# Design review: a minibinder against Hungatella 4'-phosphopantetheinyl transferase

Target, 4'-phosphopantetheinyl transferase from Hungatella: MVWIYRAFFEPGTGGNKRETEHEQGLLLLRRALREQYGIDCGDGRKPDLMEGAHGKPYLREYPQIQFNISHCMGLAVLAVGDCSVGIDVEYVRPYREPLLKRVLSETELRQMEAAGEAGREELFFRFWTLKESYVKAVGCGITVPLQDISFQIGDNGGITCEKTGWKFRQWILAGGYVLSACVSGEGEIRLAEQEGRP

Starting design, an 87-residue minibinder: MDDLTPEERARADAIRERLADLLINGEPGEYGEEVRDLGRRFAEFLRPGKAARLLRIADVYERAYAERNPELLRATGDYMLANILEQ

Predicted complex (target, then binder):
């Protein structure tokens, strides 16, 4: 079982933005530990984290509980479960043209062309967040060429990838966000009740 | 980057432009120390998760530079470019 948590929040301003986003991710982890594992970090306490291989954090006292956190403007997300997990979220926006050939595979570039102008911004971030979720789930660091992590998104929204042993889910969220998760297990992936509104 | 002051944005844009120029137009490793340093400086303008990722990219780039590993330099350089331009 893998749980996906989301918290919409008011972004910090100036020097406080980094602290606010970091805190929101840790609050989601604290909530998930309590709700799914019966672990209480104590009032006002943040989970006790260690730095793992390639900088991926893990729980010092509960390394068997795997999680991954992502933030973008006004939204924090968490994946947590008993298998390898990765999660990435982005706000849909104009992308920079030089990224296409360095990030997208030939198959993905053809899908971008087929989508037409109006759909390309969303589709780019659909591919981007899928690739990032995979990299974070595998924990391979930043050594795999992004074009080698290739997806097909079908007309029915189905997502296929040649990377065997990994399952992907994607949500297009209100407020213009794309959320992608990658998991190694065959267990169910569930979306927890969101906190806040976009 | 969307919540930066005009001064912060101008500085971030200048760093991004130079870093992108080095990564696009330079050979892998030709400007290794400058690429690493600019990557770390650009991370100061990013949200915490993005900043941490770019700092790790800069660390891997530095190791690839020290090891004279052109394949790793190219892969890491493309990752760095993607992460600075998607901002």
């Amino acid at each position: 079982m893998v749980w996906i948590y989301r918290a919409f929040f008011e972004p910090g301003t100036g020097g406080n933005k980094r602290e606010t986003e970091h805190e929101q991710g840790l609050l989601l982890l604290r909530r998930a530990l309590r709700e799914q594992y019966g672990i209480d970090c104590g009032d006002g306490r943040k989970p006790d984290l260690m730095e793992g291989a390639h900088g991926k954090p893990y729980l010092r006292e509960y390394p068997q509980i795997q999680f991954n956190i992502s933030h973008c403007m006004g939204l924090a997300v968490l994946a947590v479960g008993d298998c390898s997990v990765g999660i990435d979220v982005e706000y849909v926006r104009p992308y920079r043209e030089p990224l296409l050939k360095r990030v997208l595979s030939e198959t993905e570039l053809r899908q971008m062309e087929a989508a037409g102008e109006a759909g390309r911004e969303e589709l780019f971030f659909r591919f981007w967040t899928l690739k990032e979720s995979y990299v974070k789930a595998v924990g391979c660091g930043i050594t795999v060429p992004l074009q080698d992590i290739s997806f097909q998104i079908g007309d029915n929204g189905g997502i296929t990838c040649e990377k065997t042993g990994w399952k992907f889910r994607q949500w297009i969220l209100a407020g213009g966000y794309v959320l992608s998760a990658c998991v190694s297990g065959e267990g169910e992936i569930r979306l927890a009740e969101q906190e806040g509104r976009p | 980057m969307d919540d930066l002051t005009p001064e912060e944005r101008a500085r971030a844009d200048a760093i991004r432009e130079r870093l992108a120029d080095l990564l696009i137009n330079g050979e892998p490793g030709e400007y290794g120390e400058e690429v690493r340093d600019l990557g770390r400086r650009f991370a100061e303008f990013l949200r915490p998760g993005k900043a941490a990722r770019l700092l790790r990219i800069a660390d891997v780039y530095e190791r690839a530079y020290a090891e004279r590993n052109p394949e790793l330099l190219r892969a890491t350089g493309d990752y760095m470019l993607a992460n600075i331009l998607e901002q």

The target site combines charged residues, including Arg18, Glu90, Arg93 and Arg102, with nonpolar ones such as Leu99, Trp128 and Ile142. The binder meets it mainly through helices 3 and 4. All structures and effects on binding described here are computed, not measured. Each variant is built on the best design so far and compared with it.

## 1. Leu81Glu/Leu85Val

In binder helix 4, Leu81 rests against target Arg102, and Leu85 against target Arg96, Pro98 and Leu99. It would seem that Leu81Glu/Leu85Val leaves predicted affinity far lower. The variant cannot be placed reliably on the target, so its contacts are unknown. Charging one side chain and shortening the other probably removes nonpolar packing, though either could be responsible. Both leucines stay.

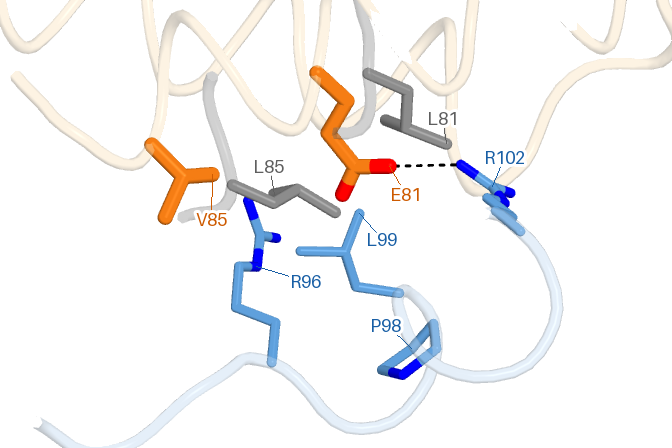
Leu81Glu/Leu85Val, with old side chains in gray, new ones in orange, and target Arg96, Pro98, Leu99 and Arg102 in blue. These views use one predicted model apiece and draw its polar contacts as dashes; some don't hold up in repeat predictions, and the text doesn't count them.

## 2. Phe45Trp

Phe45, in binder helix 2, has no consistent contact with the target. Compared with the best design so far, the binder carrying Phe45Trp shows essentially unchanged predicted affinity. Tryptophan finds no lasting partner either, so its larger ring presumably adds little to the interface. Phe45 stays.

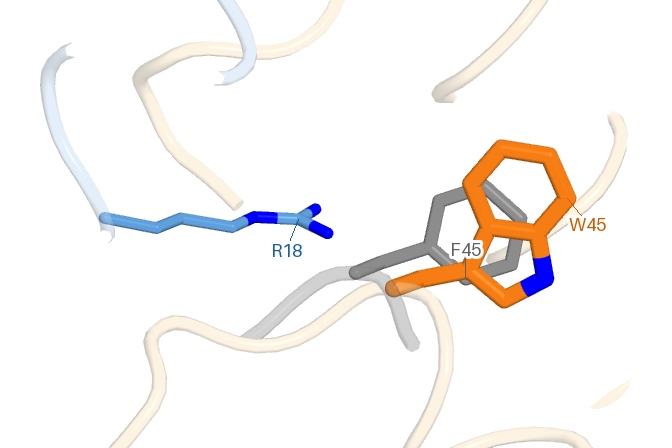
Phe45Trp, shown with target Arg18.

## 3. Ile57Val/Glu86Ser

Ile57, in binder helix 3, touches target Ile142. Glu86, in helix 4, forms a salt bridge and a backbone hydrogen bond with target Arg93, and lies against Trp128, near the like-charged Glu90. The prediction for Ile57Val/Glu86Ser: no real change in binding.

Valine still reaches Ile142, while serine keeps only the backbone bond. Relief from charge repulsion may offset the lost salt bridge and packing. Neither mutation is kept.

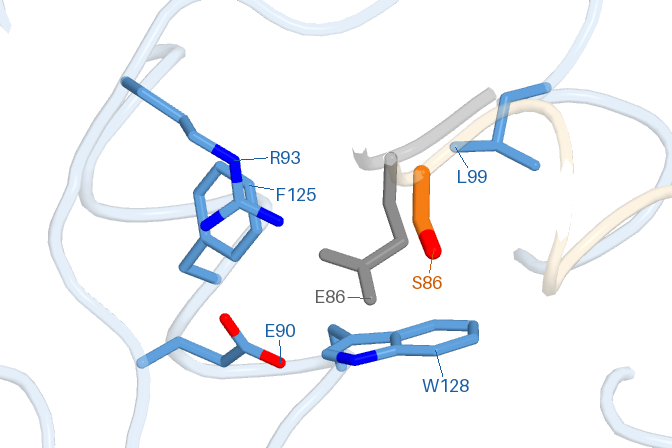
Glu86Ser with target Glu90, Arg93, Leu99, Phe125 and Trp128.

## 4. Glu44Val

The backbone of Glu44, in binder helix 2, hydrogen-bonds to target Arg18. With Glu44Val, the binder is expected to grip about as well as before. Valine makes no regular target contact, and binder Asp3 parts from target Lys17, suggesting that these peripheral interactions contribute little. Glu44 remains.

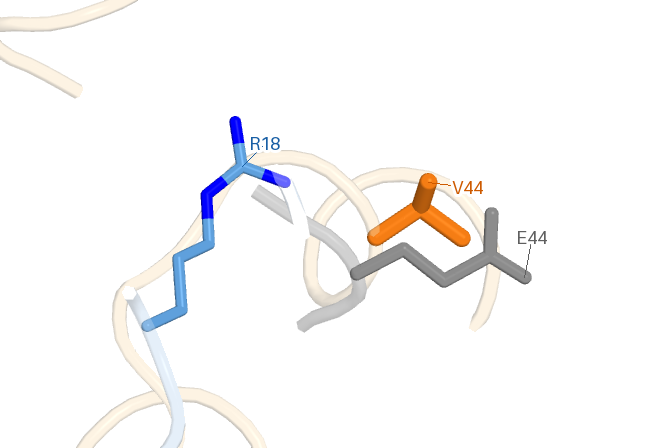
Glu44Val with target Arg18.

## 5. Ala75Ile

Ala75, in binder helix 4, only grazes target Thr143. Ala75Ile appears to leave modelled affinity higher. Isoleucine settles against target Thr143 and Pro145, while binder Tyr79 gains packing with target Val144 and a hydrogen bond to its backbone. The larger, branched side chain probably fills space that a methyl group leaves open. Ala75Ile is carried forward.

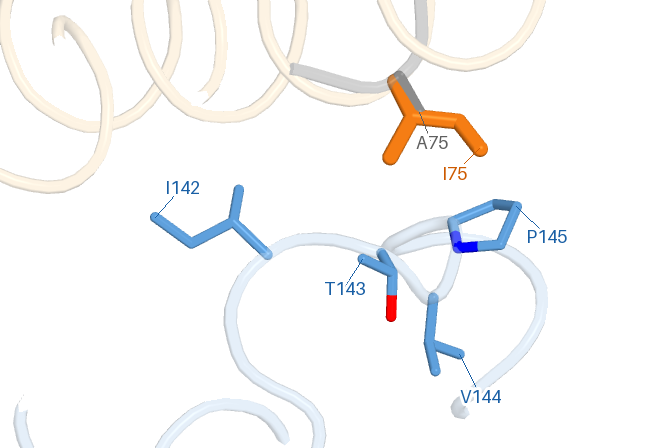
Ala75Ile with target Ile142, Thr143, Val144 and Pro145.

## 6. Leu72Ile

One turn earlier in binder helix 4, Leu72 also leans on target Thr143. Against the best design so far, the Leu72Ile variant shows about the same computed affinity. Isoleucine loses that contact, but binder Ile24 and Thr76 meet target Pro98 and Ile142, respectively, which may compensate. Leu72 stays.

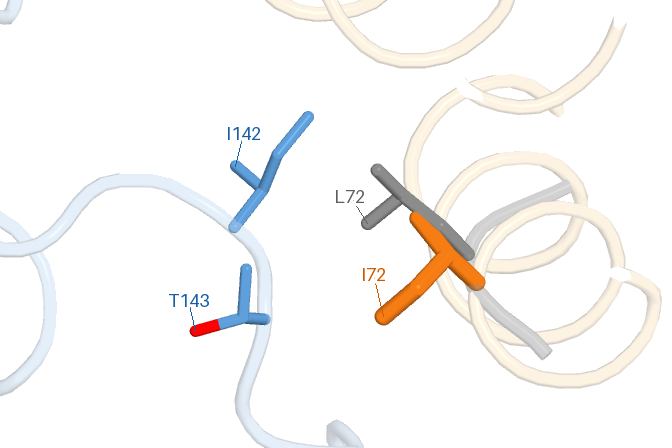
Leu72Ile with target Ile142 and Thr143.

## 7. Leu23Glu/Asp78Tyr

Leu23, in binder helix 1, brushes target Arg102, with which Asp78 in helix 4 forms a salt bridge. The prediction for Leu23Glu/Asp78Tyr: a worse binder.

Glu23 hydrogen-bonds to Arg102 through its backbone and Tyr78 lies against it, but neither pairs with its charge. Binder Leu72 also leaves target Thr143. The missing salt bridge is a plausible cause, although the mutations are not tested separately. Both are dropped.

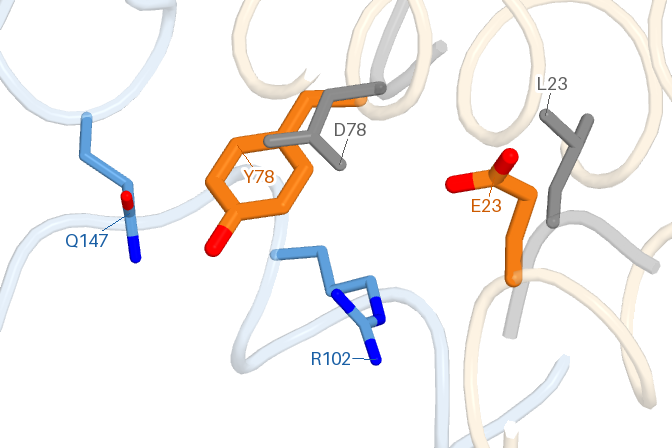
Leu23Glu/Asp78Tyr with target Arg102 and Gln147.

## 8. Arg47Pro

Arg47, in the binder loop before helix 3, forms a salt bridge with target Glu21, touches Met73 and sits near the like-charged Lys17. With Arg47Pro, the modelled grip is about the same. Proline contacts target Arg18 instead, and binder Lys50 loses its salt bridge to target Glu90. Reduced repulsion and new packing elsewhere may balance the lost charge pairs. Arg47 is retained.

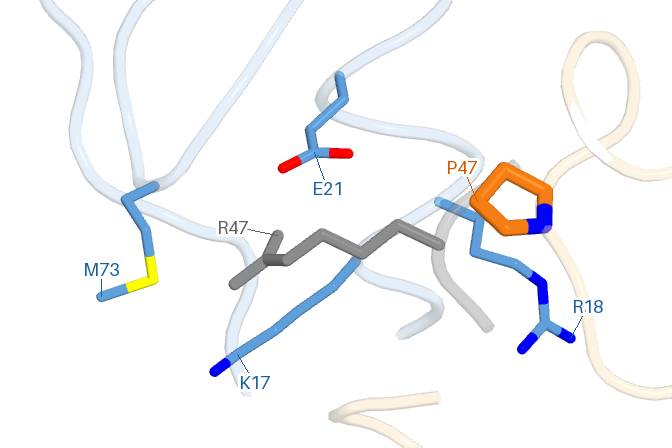
Arg47Pro with target Lys17, Arg18, Glu21 and Met73.

## 9. Glu86Tyr

Binder Glu86 pairs with target Arg93 and touches Trp128, close to the acidic Glu90. It would seem that Glu86Tyr leaves predicted affinity where it was. Tyrosine keeps the backbone bond to Arg93, contacts target Tyr95 and Phe124, and hydrogen-bonds to the backbone of Arg96. These gains may merely replace the salt bridge and Trp128 contact. The mutation is not kept.

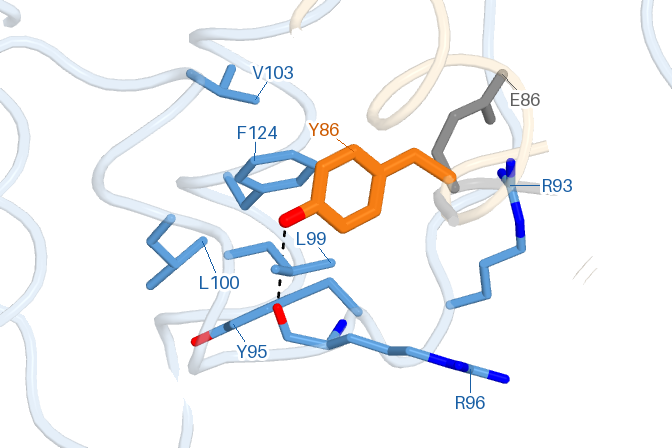
Glu86Tyr with target Arg93, Tyr95, Arg96 and Phe124.

## 10. Asp2Arg/Tyr79Trp

Asp2, near the binder's N-terminus, hardly reaches target Met73. Tyr79, in helix 4, lies against target Ile142, Val144 and Leu146 and hydrogen-bonds to the Val144 backbone. Relative to the best design so far, the binder carrying Asp2Arg/Tyr79Trp shows a gain in predicted affinity.

Tryptophan preserves the hydrogen bond and packs against target Val135, Ile142 and Leu146. Binder Ile24 and Val60 pick up target Pro98 and Ile142, respectively. Arg2 only brings a like charge near target Arg18, so the broader aromatic ring is the likelier contributor, though this variant cannot separate them. Both mutations are carried forward.

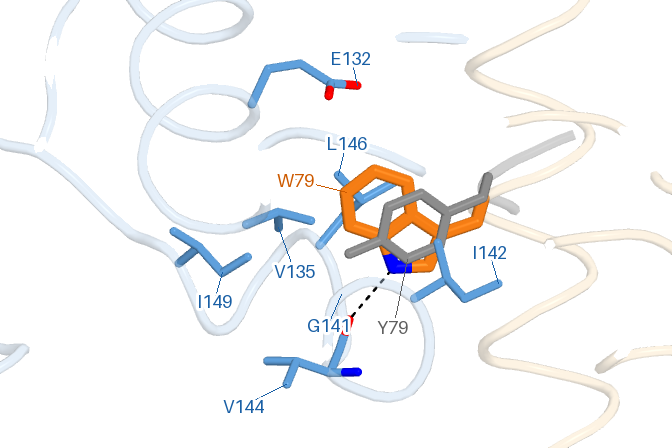
Tyr79Trp with target Val135, Ile142, Val144 and Leu146.

## 11. Arg56Glu/Trp79Tyr

Arg56, in binder helix 3, touches target His54 and hydrogen-bonds to its backbone, while binder Trp79 covers target Val135, Ile142 and Leu146. The computed result for Arg56Glu/Trp79Tyr: weaker binding.

Glu56 trades His54 for Ile142. Tyr79 keeps the backbone bond to target Val144 but misses Val135. This fits a preference for the larger ring, although the glutamate could also be costly. Arg56 and Trp79 stay.

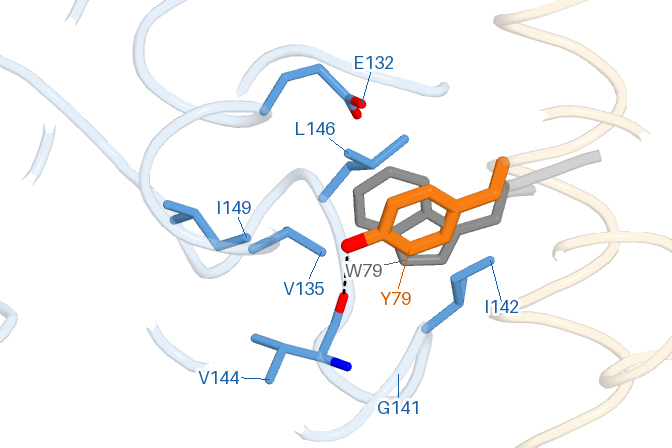
Trp79Tyr with target Val135, Ile142, Val144 and Leu146.

## 12. Arg56Lys

Binder Arg56 engages target His54 through packing and a hydrogen bond. With Arg56Lys, the binder is predicted to hold the target about equally well. Lysine keeps the bond to the His54 backbone without the packing, which suggests that this packing is dispensable. The mutation is not adopted.

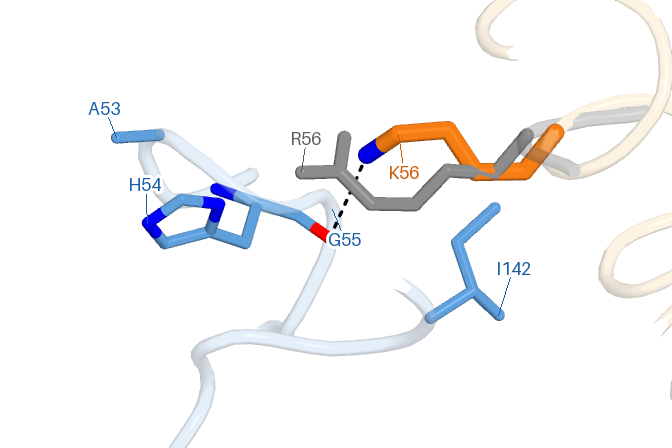
Arg56Lys with target Ala53, His54, Gly55 and Ile142.

## 13. Val60Phe

Val60, in binder helix 3, sits against target Ile142. Val60Phe appears to leave computed affinity far lower. Phenylalanine touches both target Ile142 and Thr143, while binder Ile24 loses target Pro98. These contacts do not explain so large a drop; the ring may be too bulky for the space. Val60 stays.

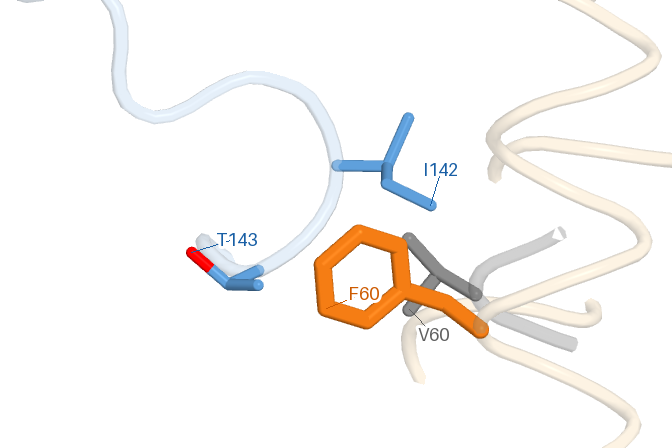
Val60Phe with target Ile142 and Thr143.

## 14. Glu86Leu

Binder Glu86 still bridges to target Arg93, beside Trp128 and the like-charged Glu90. Compared with the best design so far, the Glu86Leu variant shows a large gain in predicted affinity.

Leucine retains the backbone bond to Arg93 and nestles among target Leu99, Phe124, Phe125 and Trp128. Elsewhere, binder Glu17 gains a salt bridge to target Arg96, which is no longer close to binder Arg16, and binder Asp78 hydrogen-bonds to target Gln147. Serine and tyrosine also remove the charge, without benefit in earlier backgrounds, so leucine's fit in this hydrophobic pocket is the likely reason. Glu86Leu is carried forward.

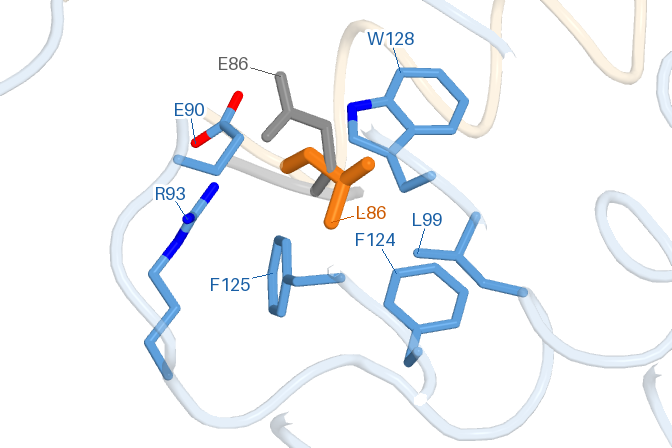
Glu86Leu with target Glu90, Arg93, Leu99, Phe124, Phe125 and Trp128.

## 15. Arg56Met

Binder Arg56 now rests against target His54 and Ile142. The prediction for Arg56Met: binding about unchanged. Methionine keeps only the His54 contact, implying that a positive charge is not required here. Arg56 remains.

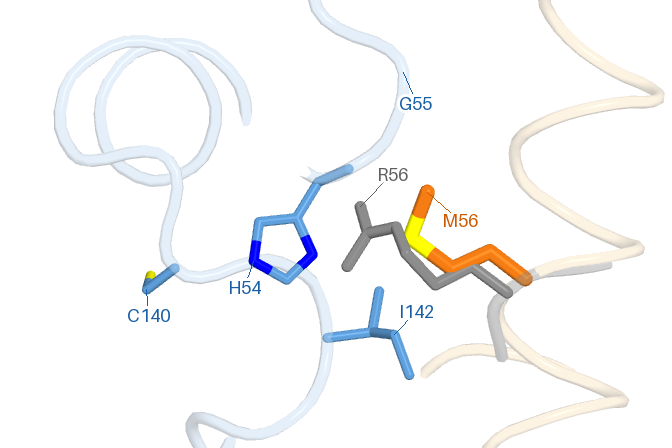
Arg56Met with target His54, Gly55, Cys140 and Ile142.

## 16. Asp3Trp

Asp3, in the binder's N-terminal loop, lies against target Lys17, pairing with its charge and hydrogen-bonding to its backbone. With Asp3Trp, the expected grip is much the same. Tryptophan lies on target Gly14 and Gly15 instead, perhaps exchanging one modest edge contact for another. Asp3 stays.

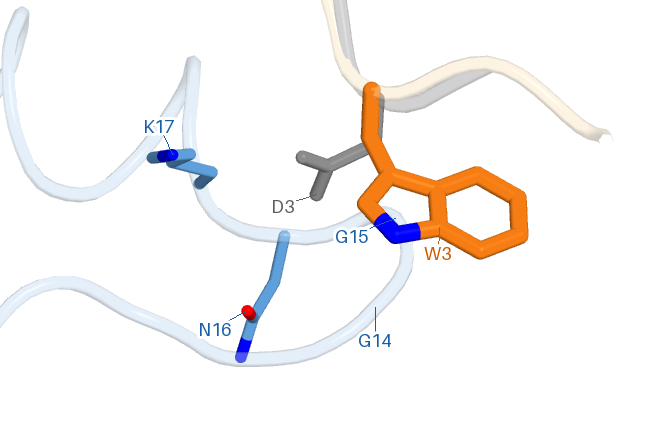
Asp3Trp with target Gly14, Gly15, Asn16 and Lys17.

## The final design and what the target wants

The best design overall carries Asp2Arg/Ala75Ile/Tyr79Trp/Glu86Leu: MRDLTPEERARADAIRERLADLLINGEPGEYGEEVRDLGRRFAEFLRPGKAARLLRIADVYERAYAERNPELLRITGDWMLANILLQ

It is predicted to bind far better than the start, with a confidently modelled interface.

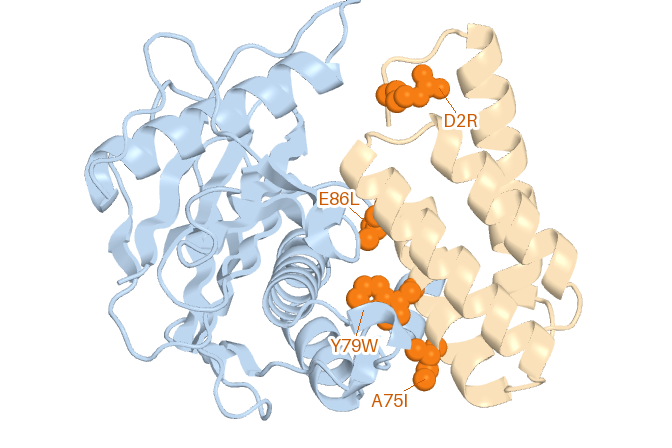
The whole final complex, with the target pale blue, the binder pale orange and the side chains that differ from the start as orange spheres.

The predictions favor a binder whose helix 4 carries the interface with well-fitted hydrophobic side chains. Leucine at 86 suits the pocket formed by target Leu99, Phe124, Phe125 and Trp128, and isoleucine at 75 covers target Thr143 to Pro145. Tryptophan at 79 appears to combine broad packing with a hydrogen bond to the target backbone. Leucines at 81 and 85 and an acid at 78, facing target Arg102, also look worth keeping, although the evidence for 78, 79, 81 and 85 comes only from paired mutations.

Binder positions 3, 44, 45, 47 and 72 tolerate the substitutions tried, and 56 accepts lysine or methionine, all without predicted gain. The predictions argue against a bulky aromatic at 60, where valine suits target Ile142, against charging and trimming the leucine pair, and against changes that leave target Arg102 without its salt bridge.